# Designing a nanobody against YigI

A tyrosine stands out on a β-strand of the bacterial medium/long-chain acyl-CoA thioesterase YigI, offering a nanobody both an aromatic ring and a hydroxyl group. All structures and binding effects described here come from computed models of the complex, not from measurements.

Target sequence: MSAPETAPKFDFNEQVADSFLANRRKSGGLHDFLGFTTVAVGPGTMQGRFEVRDEFLTPFGNMHGGVLSAFCDHLLGTVCYPVMKEGQWAATTEFKINLTRPVTKGEVDGYATIVTMGRTQAVVRIDVHNGGRLCAMAQGTVTIMDPR

Starting nanobody: DVQLVESGGGSVQAGGSLRLSCAASGKNLNLNAVGWFRQAPGKEREGVAAGRVGFATFYYADSVKGRFTVSLDNAENTVYLQMNSLKPEDTALYYCAAASDFIWDFFDADEYAYWGQGTQVTVSS

Modelled complex:
């Protein structure tokens, strides 16, 4: 089976990809507190994952949409690194999220795909599934900056 | 233009194992999702295992978790379903399915455009 078609011109850095998969990037901060991990990395693609915890739930028993927003922002901020030039850095400029299904428990998987990538910007789409069912979708812009 | 061919079905005693194969061929094998479905006599077709092509995760029906495992061989365009600790309740016609478009629910058969003819699995007591 072929993978979904991605933009064919990525310069994929396997060492950077391996470091995300091994979770050897600097730990700490919000992503680490929320338990976000990297499960798969390919040219222009990244899969992240986290487990729903009771602390993520609103008083009504559904996961707060802000957790999914943080997850999508995390993926936006990281998906370009394996395909950027060394020394460049990336930051989320904006994104929109649609919350399409309540989440209460279990694993959440995010599938980020770079839709287009230029010298200074990339557009990224993210589909988020909980137990194989779509629970959020996002699209956003990443700014790519040269080293100072 | 995508063809799916299942193989590996057969009869086995409860507790046994089988491995199903699904070979994909055709033009433009840009598939987004792949899955295994099954249909027992007199029952509706149900999802067994499915996931997004090119990513590491497959989702499993609760009834088969821990017993069934999907794997991919991208070089051979083949999907496998390893079925261990088989039970009589697993008796069914097993189908491989694939989609080229966006998937809302990996276990919704209506979202899959391509289907094999199926392979029979029979588990005796």
């Amino acid at each position: 089976m072929s993978a979904p078609e991605t933009a064919p011109k990525f310069d994929f850095n396997e060492q950077v990809a391996d470091s995300f998969l091994a979770n050897r990037r600097k730990s700490g901060g919000l992503h680490d507190f929320l338990g976000f991990t990297t499960v798969a990395v390919g040219p222009g693609t990244m899969q992240g994952r986290f487990e729903v915890r009771d602390e993520f739930l609103t008083p009504f028993g559904n996961m707060h949409g802000g957790v999914l927003s943080a997850f999508c922002d995390h993926l936006l901020g990281t998906v370009c690194y394996p395909v950027m030039k060394e020394g460049q850095w990336a930051a989320t400029t904006e994104f929109k999220i649609n919350l399409t299904r309540p989440v209460t428990k279990g694993e959440v998987d995010g599938y980020a795909t770079i839709v287009t990538m230029g010298r200074t910007q990339a557009v990224v789409r993210i589909d988020v599934h909980n137990g194989g069912r779509l629970c959020a979708m996002a699209q956003g812009t990443v700014t790519i900056m040269d080293p100072r | 233009d995508v063809q799916l061919v299942e193989s590996g079905g057969g009869s086995v005693q409860a507790g046994g194992s089988l491995r199903l194969s699904c070979a994909a061929s055709g033009k433009n094998l840009n598939l987004n999702a792949v899955g295994w479905f099954r249909q027992a006599p007199g029952k509706e077709r149900e999802g067994v295992a499915a996931g997004r092509v090119g990513f590491a995760t497959f989702y499993y029906a609760d009834s088969v978790k821990g017993r069934f495992t999907v794997s991919l061989d991208n070089a051979e365009n083949t999907v496998y379903l390893q079925m261990n600790s088989l039970k009589p309740e697993d008796t069914a016609l097993y189908y491989c399915a694939a989609a080229s478009d966006f998937i809302w629910d990996f276990f919704d058969a209506d979202e899959y455009a391509y289907w094999g003819q199926g392979t029979q699995v029979t588990v005796s007591s």

Numbering is sequential along each chain, with no antibody scheme applied. The binder's CDR2 meets that target tyrosine, Tyr111, while CDR3 follows the target from Asp127 to Leu134. Each variant is compared with its parent sequence, the best design up to that point.

## 1. Binder Gly54, CDR2

With arginine in place of Gly54, predicted affinity falls. The glycine has no consistent target contact, and the variant cannot be placed reliably on the target. The loop may have trouble accommodating a large side chain in this setting.

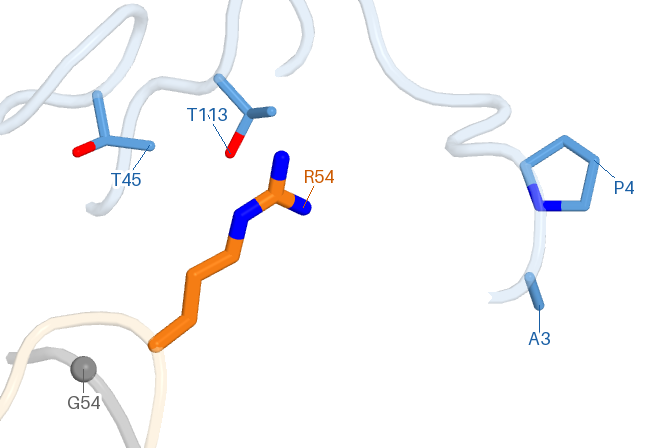
Arginine (orange) in place of Gly54 (gray), with target Ala3, Pro4, Thr45 and Thr113 in blue. Each close-up shows one of several predicted models, with close polar atoms joined by dashes; the text goes by what most predictions agree on, which may be fewer bonds.

## 2. Binder Val34, CDR1

The variant with aspartate in place of Val34 loses modelled binding strength against the parent sequence. Valine only grazes target Met1, and the variant has no dependable binding geometry. This position usually faces a nanobody's core, so a charge could disturb the fold beneath the loops.

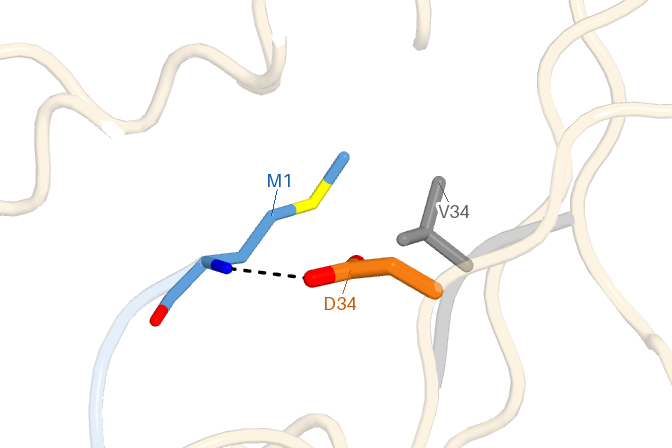
Aspartate in place of Val34, with target Met1.

## 3. Binder Arg52, CDR2

For methionine in place of Arg52, the predicted binding outlook is likely negative. Arginine rests against target Tyr111 and forms a salt bridge with Asp127. Methionine cannot form that bridge, but its complex is too uncertain to show whether this is the cause.

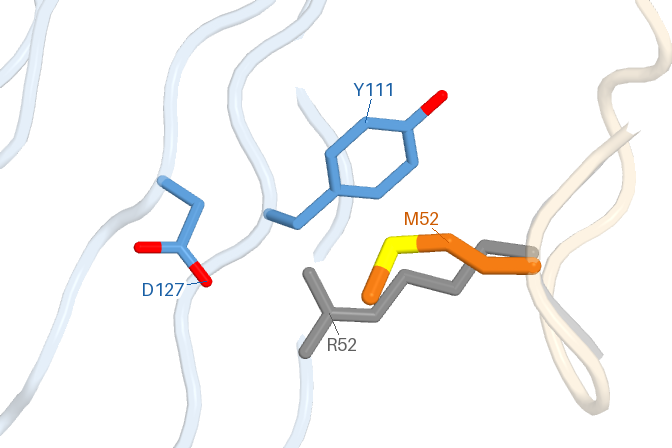
Methionine in place of Arg52, with target Tyr111 and Asp127.

## 4. Binder Tyr59, CDR2

With aspartate in place of Tyr59, computed affinity drops. The tyrosine hydrogen-bonds to target Asp109 and Tyr111 and covers Gly131 and Gly132. No trustworthy arrangement emerges for aspartate, which probably covers the glycines poorly and may be repelled by Asp109.

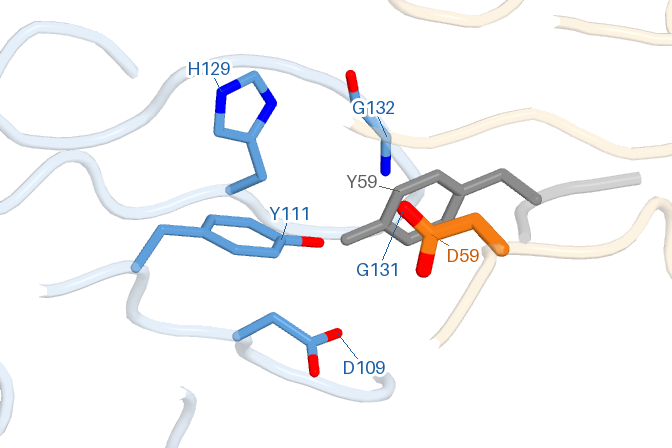
Aspartate in place of Tyr59, with target Asp109, Tyr111, Gly131 and Gly132.

## 5. Binder Phe55, CDR2

The variant with serine in place of Phe55 roughly keeps the predicted strength of the parent sequence and is not adopted. Ring contacts with target Thr45, Gln47 and Tyr111 give way to a hydrogen bond with Gln47, which loses its bond to the backbone of binder Ala56. The new polar contact may offset these losses.

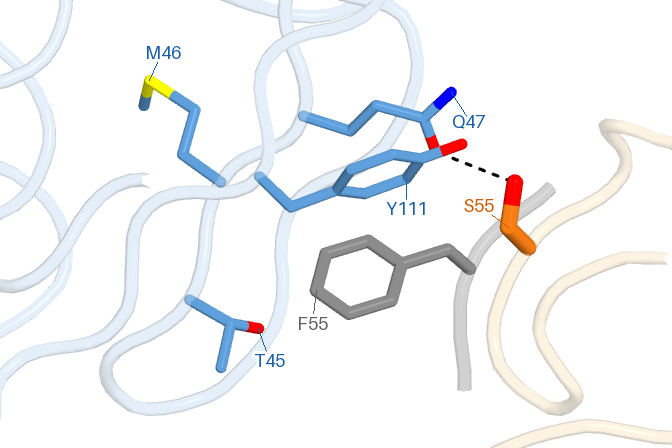
Serine in place of Phe55, with target Thr45, Gln47 and Tyr111.

## 6. Binder Thr57, CDR2

Glutamine in place of Thr57 has a likely negative effect on modelled binding. Threonine hydrogen-bonds to target Gln47 and Arg49, whereas the variant's placement is unresolved. Glutamine is also polar, but may be too long to reproduce that geometry.

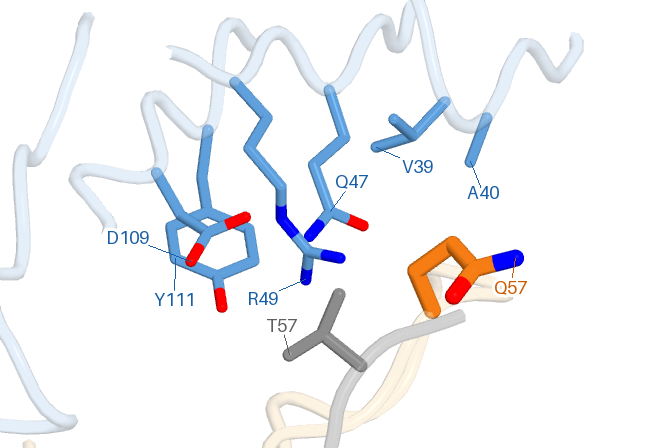
Glutamine in place of Thr57, with target Gln47, Arg49, Asp109 and Tyr111.

## 7. Binder Gly54, CDR2

With tyrosine in place of Gly54, expected affinity declines. There is no lasting glycine contact to lose, yet the model no longer settles on a binding mode. As with arginine, bulk here seems to suit the starting loop poorly.

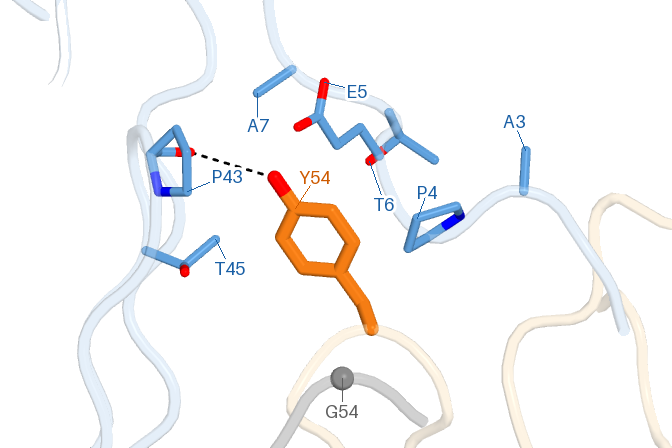
Tyrosine in place of Gly54, with target Ala3 to Ala7, Pro43 and Thr45.

## 8. Binder Leu31, CDR1

The variant with tyrosine in place of Leu31 is predicted to bind more weakly than the parent sequence. Leucine makes a hydrophobic contact with target Met1. The larger ring might crowd this spot, although its contacts cannot be assigned with confidence.

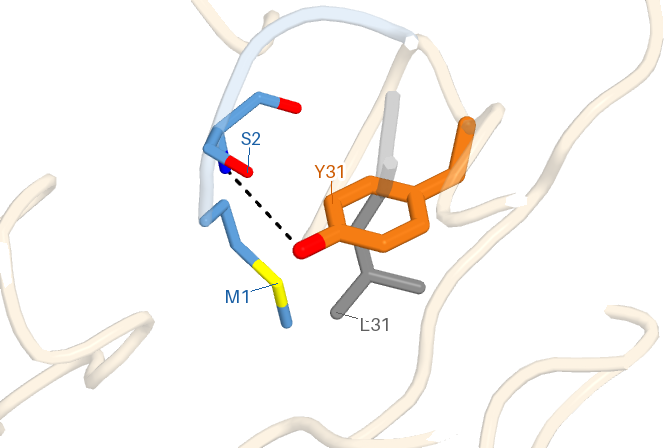
Tyrosine in place of Leu31, with target Met1 and Ser2.

## 9. Binder Val53, CDR2

For isoleucine in place of Val53, the computed binding outlook is likely negative. Valine sits against target Met1 and Ser2, while the variant gives no reliable complex. The contacts do not explain why so small an addition matters.

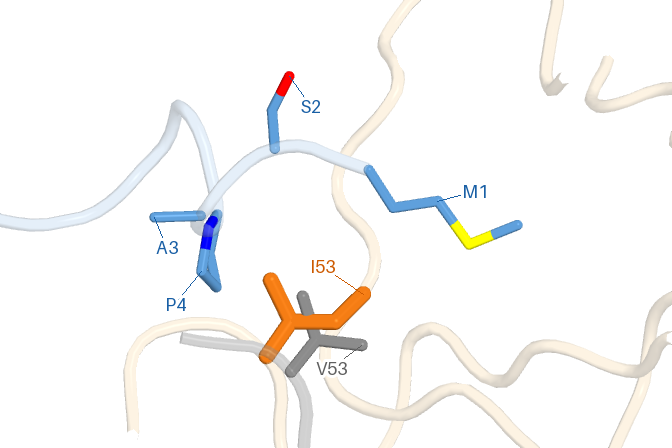
Isoleucine in place of Val53, with target Met1 to Pro4.

## 10. Binder Arg52, CDR2

With leucine in place of Arg52, predicted affinity rises, and this variant becomes the parent sequence. Leucine stays against target Tyr111 but gives up the salt bridge to Asp127. Since methionine fares worse than arginine, the benefit probably reflects leucine's branched shape more than the removal of charge.

Elsewhere, binder Phe55 trades target Gln47 for Met46 and Ala112, and binder Lys65 gains a salt bridge to target Glu107. Binder Ala56 and Thr57 lose their hydrogen bonds to target Gln47 and Arg49, respectively.

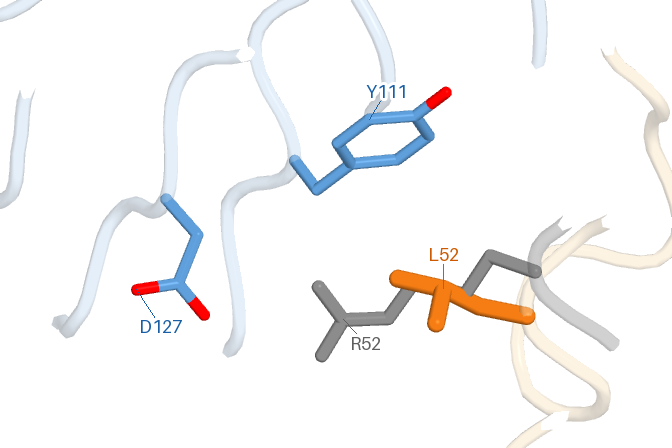
Leucine in place of Arg52, with target Tyr111 and Asp127.

## 11. Binder Phe55, CDR2

The variant with tryptophan in place of Phe55 loses computed strength against the parent sequence. The larger ring still meets target Thr45, Met46 and Tyr111 but exchanges Ala112 for Gln47, suggesting that it seats differently. Binder Thr57 gains a hydrogen bond to target Arg49, as binder Tyr59 does to target Asp109 and Tyr111. However, binder Ala24 and Leu31 leave target Met1, and the salt bridge from binder Lys65 disappears.

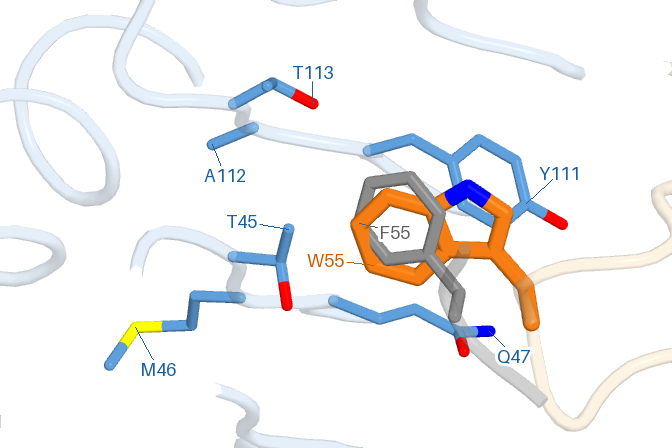
Tryptophan in place of Phe55, with target Thr45 to Gln47 and Tyr111 to Thr113.

## 12. Binder Val34, CDR1

Isoleucine in place of Val34 is likely neutral for predicted binding and is not kept. A glancing contact with target Met1 becomes a fuller one, while binder Lys65 loses its bridge to target Glu107. Unlike aspartate, isoleucine keeps the position hydrophobic, which may be why it is tolerated.

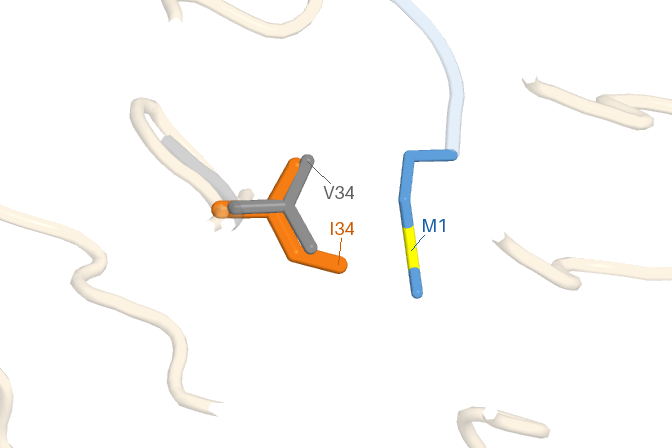
Isoleucine in place of Val34, with target Met1.

## 13. Binder Gly54, CDR2

With tyrosine in place of Gly54, now alongside Leu52, modelled affinity holds about steady, and the parent sequence stays. Glycine only brushes target Thr45, whereas tyrosine lies against both Thr45 and Ala3. The same edit is unfavorable alongside Arg52, so residue 52 appears to influence what the loop accepts.

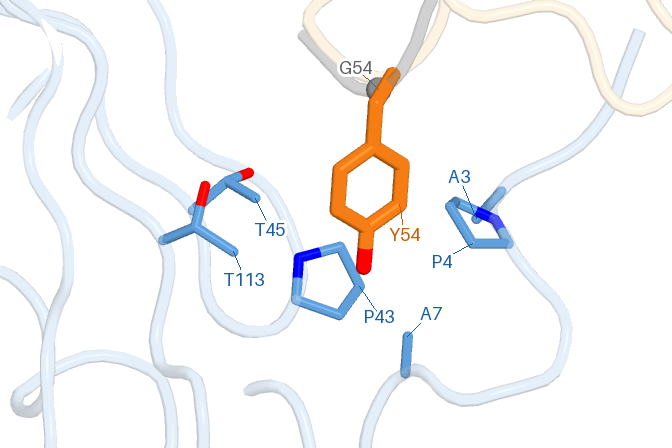
Tyrosine in place of Gly54, with target Ala3, Pro43, Thr45 and Thr113.

## 14. Binder Gly54, CDR2

The variant with lysine in place of Gly54 gains a great deal of predicted strength and becomes the parent sequence. Lysine turns the marginal contact with target Thr45 into steady packing. No salt bridge appears, so its flexible hydrocarbon stem may be the useful part, though this hardly explains the size of the gain.

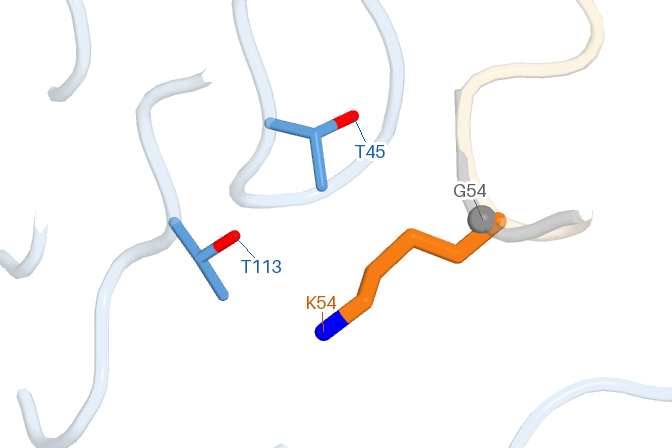
Lysine in place of Gly54, with target Thr45 and Thr113.

## 15. Binder Lys54, CDR2

For leucine in place of Lys54, the expected binding outlook is likely neutral, and lysine is retained. Leucine leans on target Thr45 as lysine does, supporting the idea that aliphatic contact matters more here than charge. The earlier arginine edit, made alongside binder Arg52, is not directly comparable.

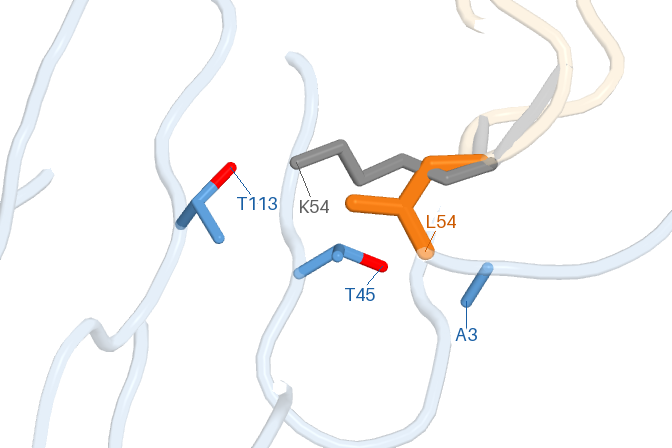
Leucine in place of Lys54, with target Ala3, Thr45 and Thr113.

## 16. Binder Trp104, CDR3

With serine in place of Trp104, computed affinity increases, and the edit joins the parent sequence. Both residues touch target Leu134 and form a main-chain hydrogen bond with its backbone, which requires no indole ring. A smaller side chain may ease that pairing, but the unchanged contacts leave the gain unexplained.

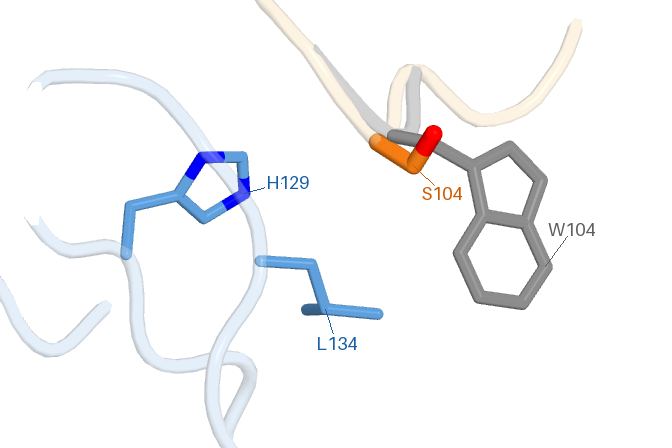
Serine in place of Trp104, with target His129 and Leu134.

## 17. Binder Phe106, CDR3

The variant with leucine in place of Phe106 is predicted to bind far more weakly than the parent sequence. Leucine keeps the backbone hydrogen bond and packing with target Gly132 but loses Tyr111 and His129, and the binder shifts. Binder Phe55 leaves target Ala112, while binder Tyr59 switches its hydrogen bonding from the target's Gly131 backbone to Asp109 and Tyr111. The phenyl ring likely steadies the binder against the target's own aromatic rings.

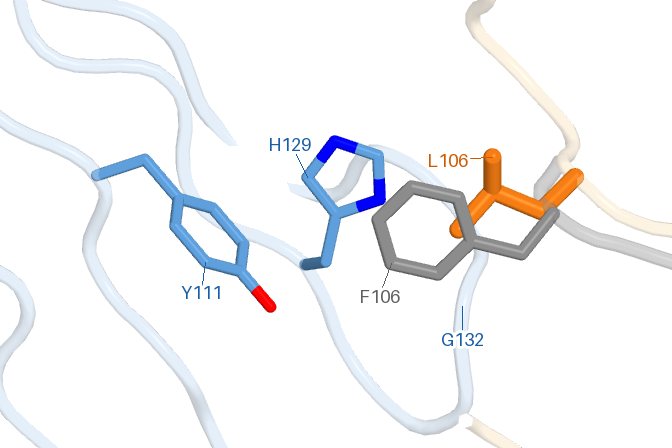
Leucine in place of Phe106, with target Tyr111, His129 and Gly132.

## 18. Binder Phe55, CDR2

For glycine in place of Phe55, the modelled binding outlook is strongly negative. Phenylalanine spans target Thr45, Met46, Gln47, Tyr111 and Ala112, whereas glycine merely skims Gln47 and Tyr111. Binder Lys54 and Phe106 lose target Thr45 and Tyr111, respectively, and binder Tyr59 loses its bond to target Gly131. New contacts from binder Ala56 and Thr57 to target Val39, Gln47 and Arg49 do not compensate. Unlike serine, which the starting sequence tolerates, glycine offers no side-chain hydrogen bond and may loosen the loop.

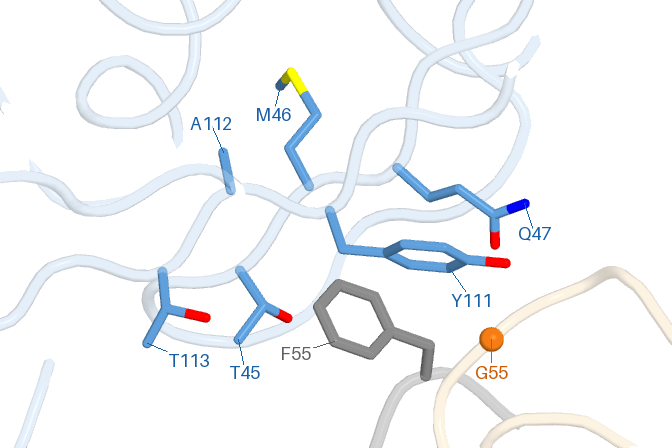
Glycine in place of Phe55, with target Thr45 to Gln47 and Tyr111 to Thr113.

## The resulting design

The best design carries leucine in place of Arg52, lysine in place of Gly54 and serine in place of Trp104. It is predicted to bind far better than the starting nanobody, with a confidently modelled interface.

Final sequence: DVQLVESGGGSVQAGGSLRLSCAASGKNLNLNAVGWFRQAPGKEREGVAAGLVKFATFYYADSVKGRFTVSLDNAENTVYLQMNSLKPEDTALYYCAAASDFISDFFDADEYAYWGQGTQVTVSS

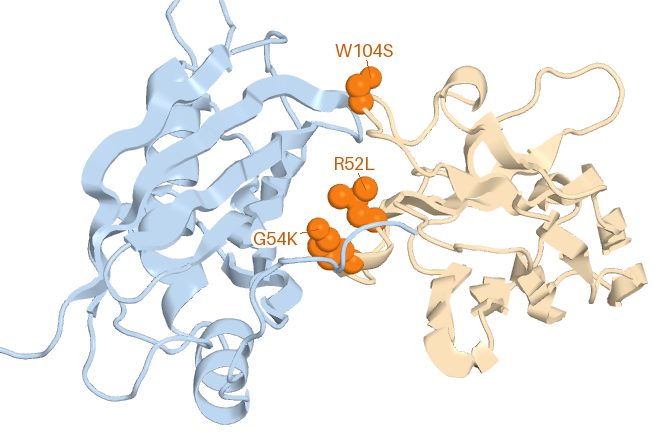
The whole final complex, with the target pale blue, the binder pale orange and the changed side chains as orange spheres.

## What YigI wants from a binder

The predictions favor aromatic packing around target Tyr111. Binder Phe55 bridges the strands bearing target Thr45 and Tyr111, binder Phe106 meets target Tyr111 and His129, and binder Tyr59 covers the target's Gly131–Gly132 loop. They also favor leucine at binder position 52 and, in its presence, lysine or leucine at 54 against target Thr45.

Polar contacts complete the modelled interface. Binder Thr57 hydrogen-bonds to target Gln47, and binder Asp105, never edited, forms a salt bridge with target Arg133. The CDR3 backbone pairs with target Gly132 and Leu134, with small serine preferred to tryptophan at binder position 104.

In the binder, the predictions argue most strongly against glycine at 55 and losing the ring at 106. They also disfavor aspartate at 34 or 59, methionine at 52, bulk at 54 while Arg52 remains, and the larger side chains tried at 31, 53, 55 and 57.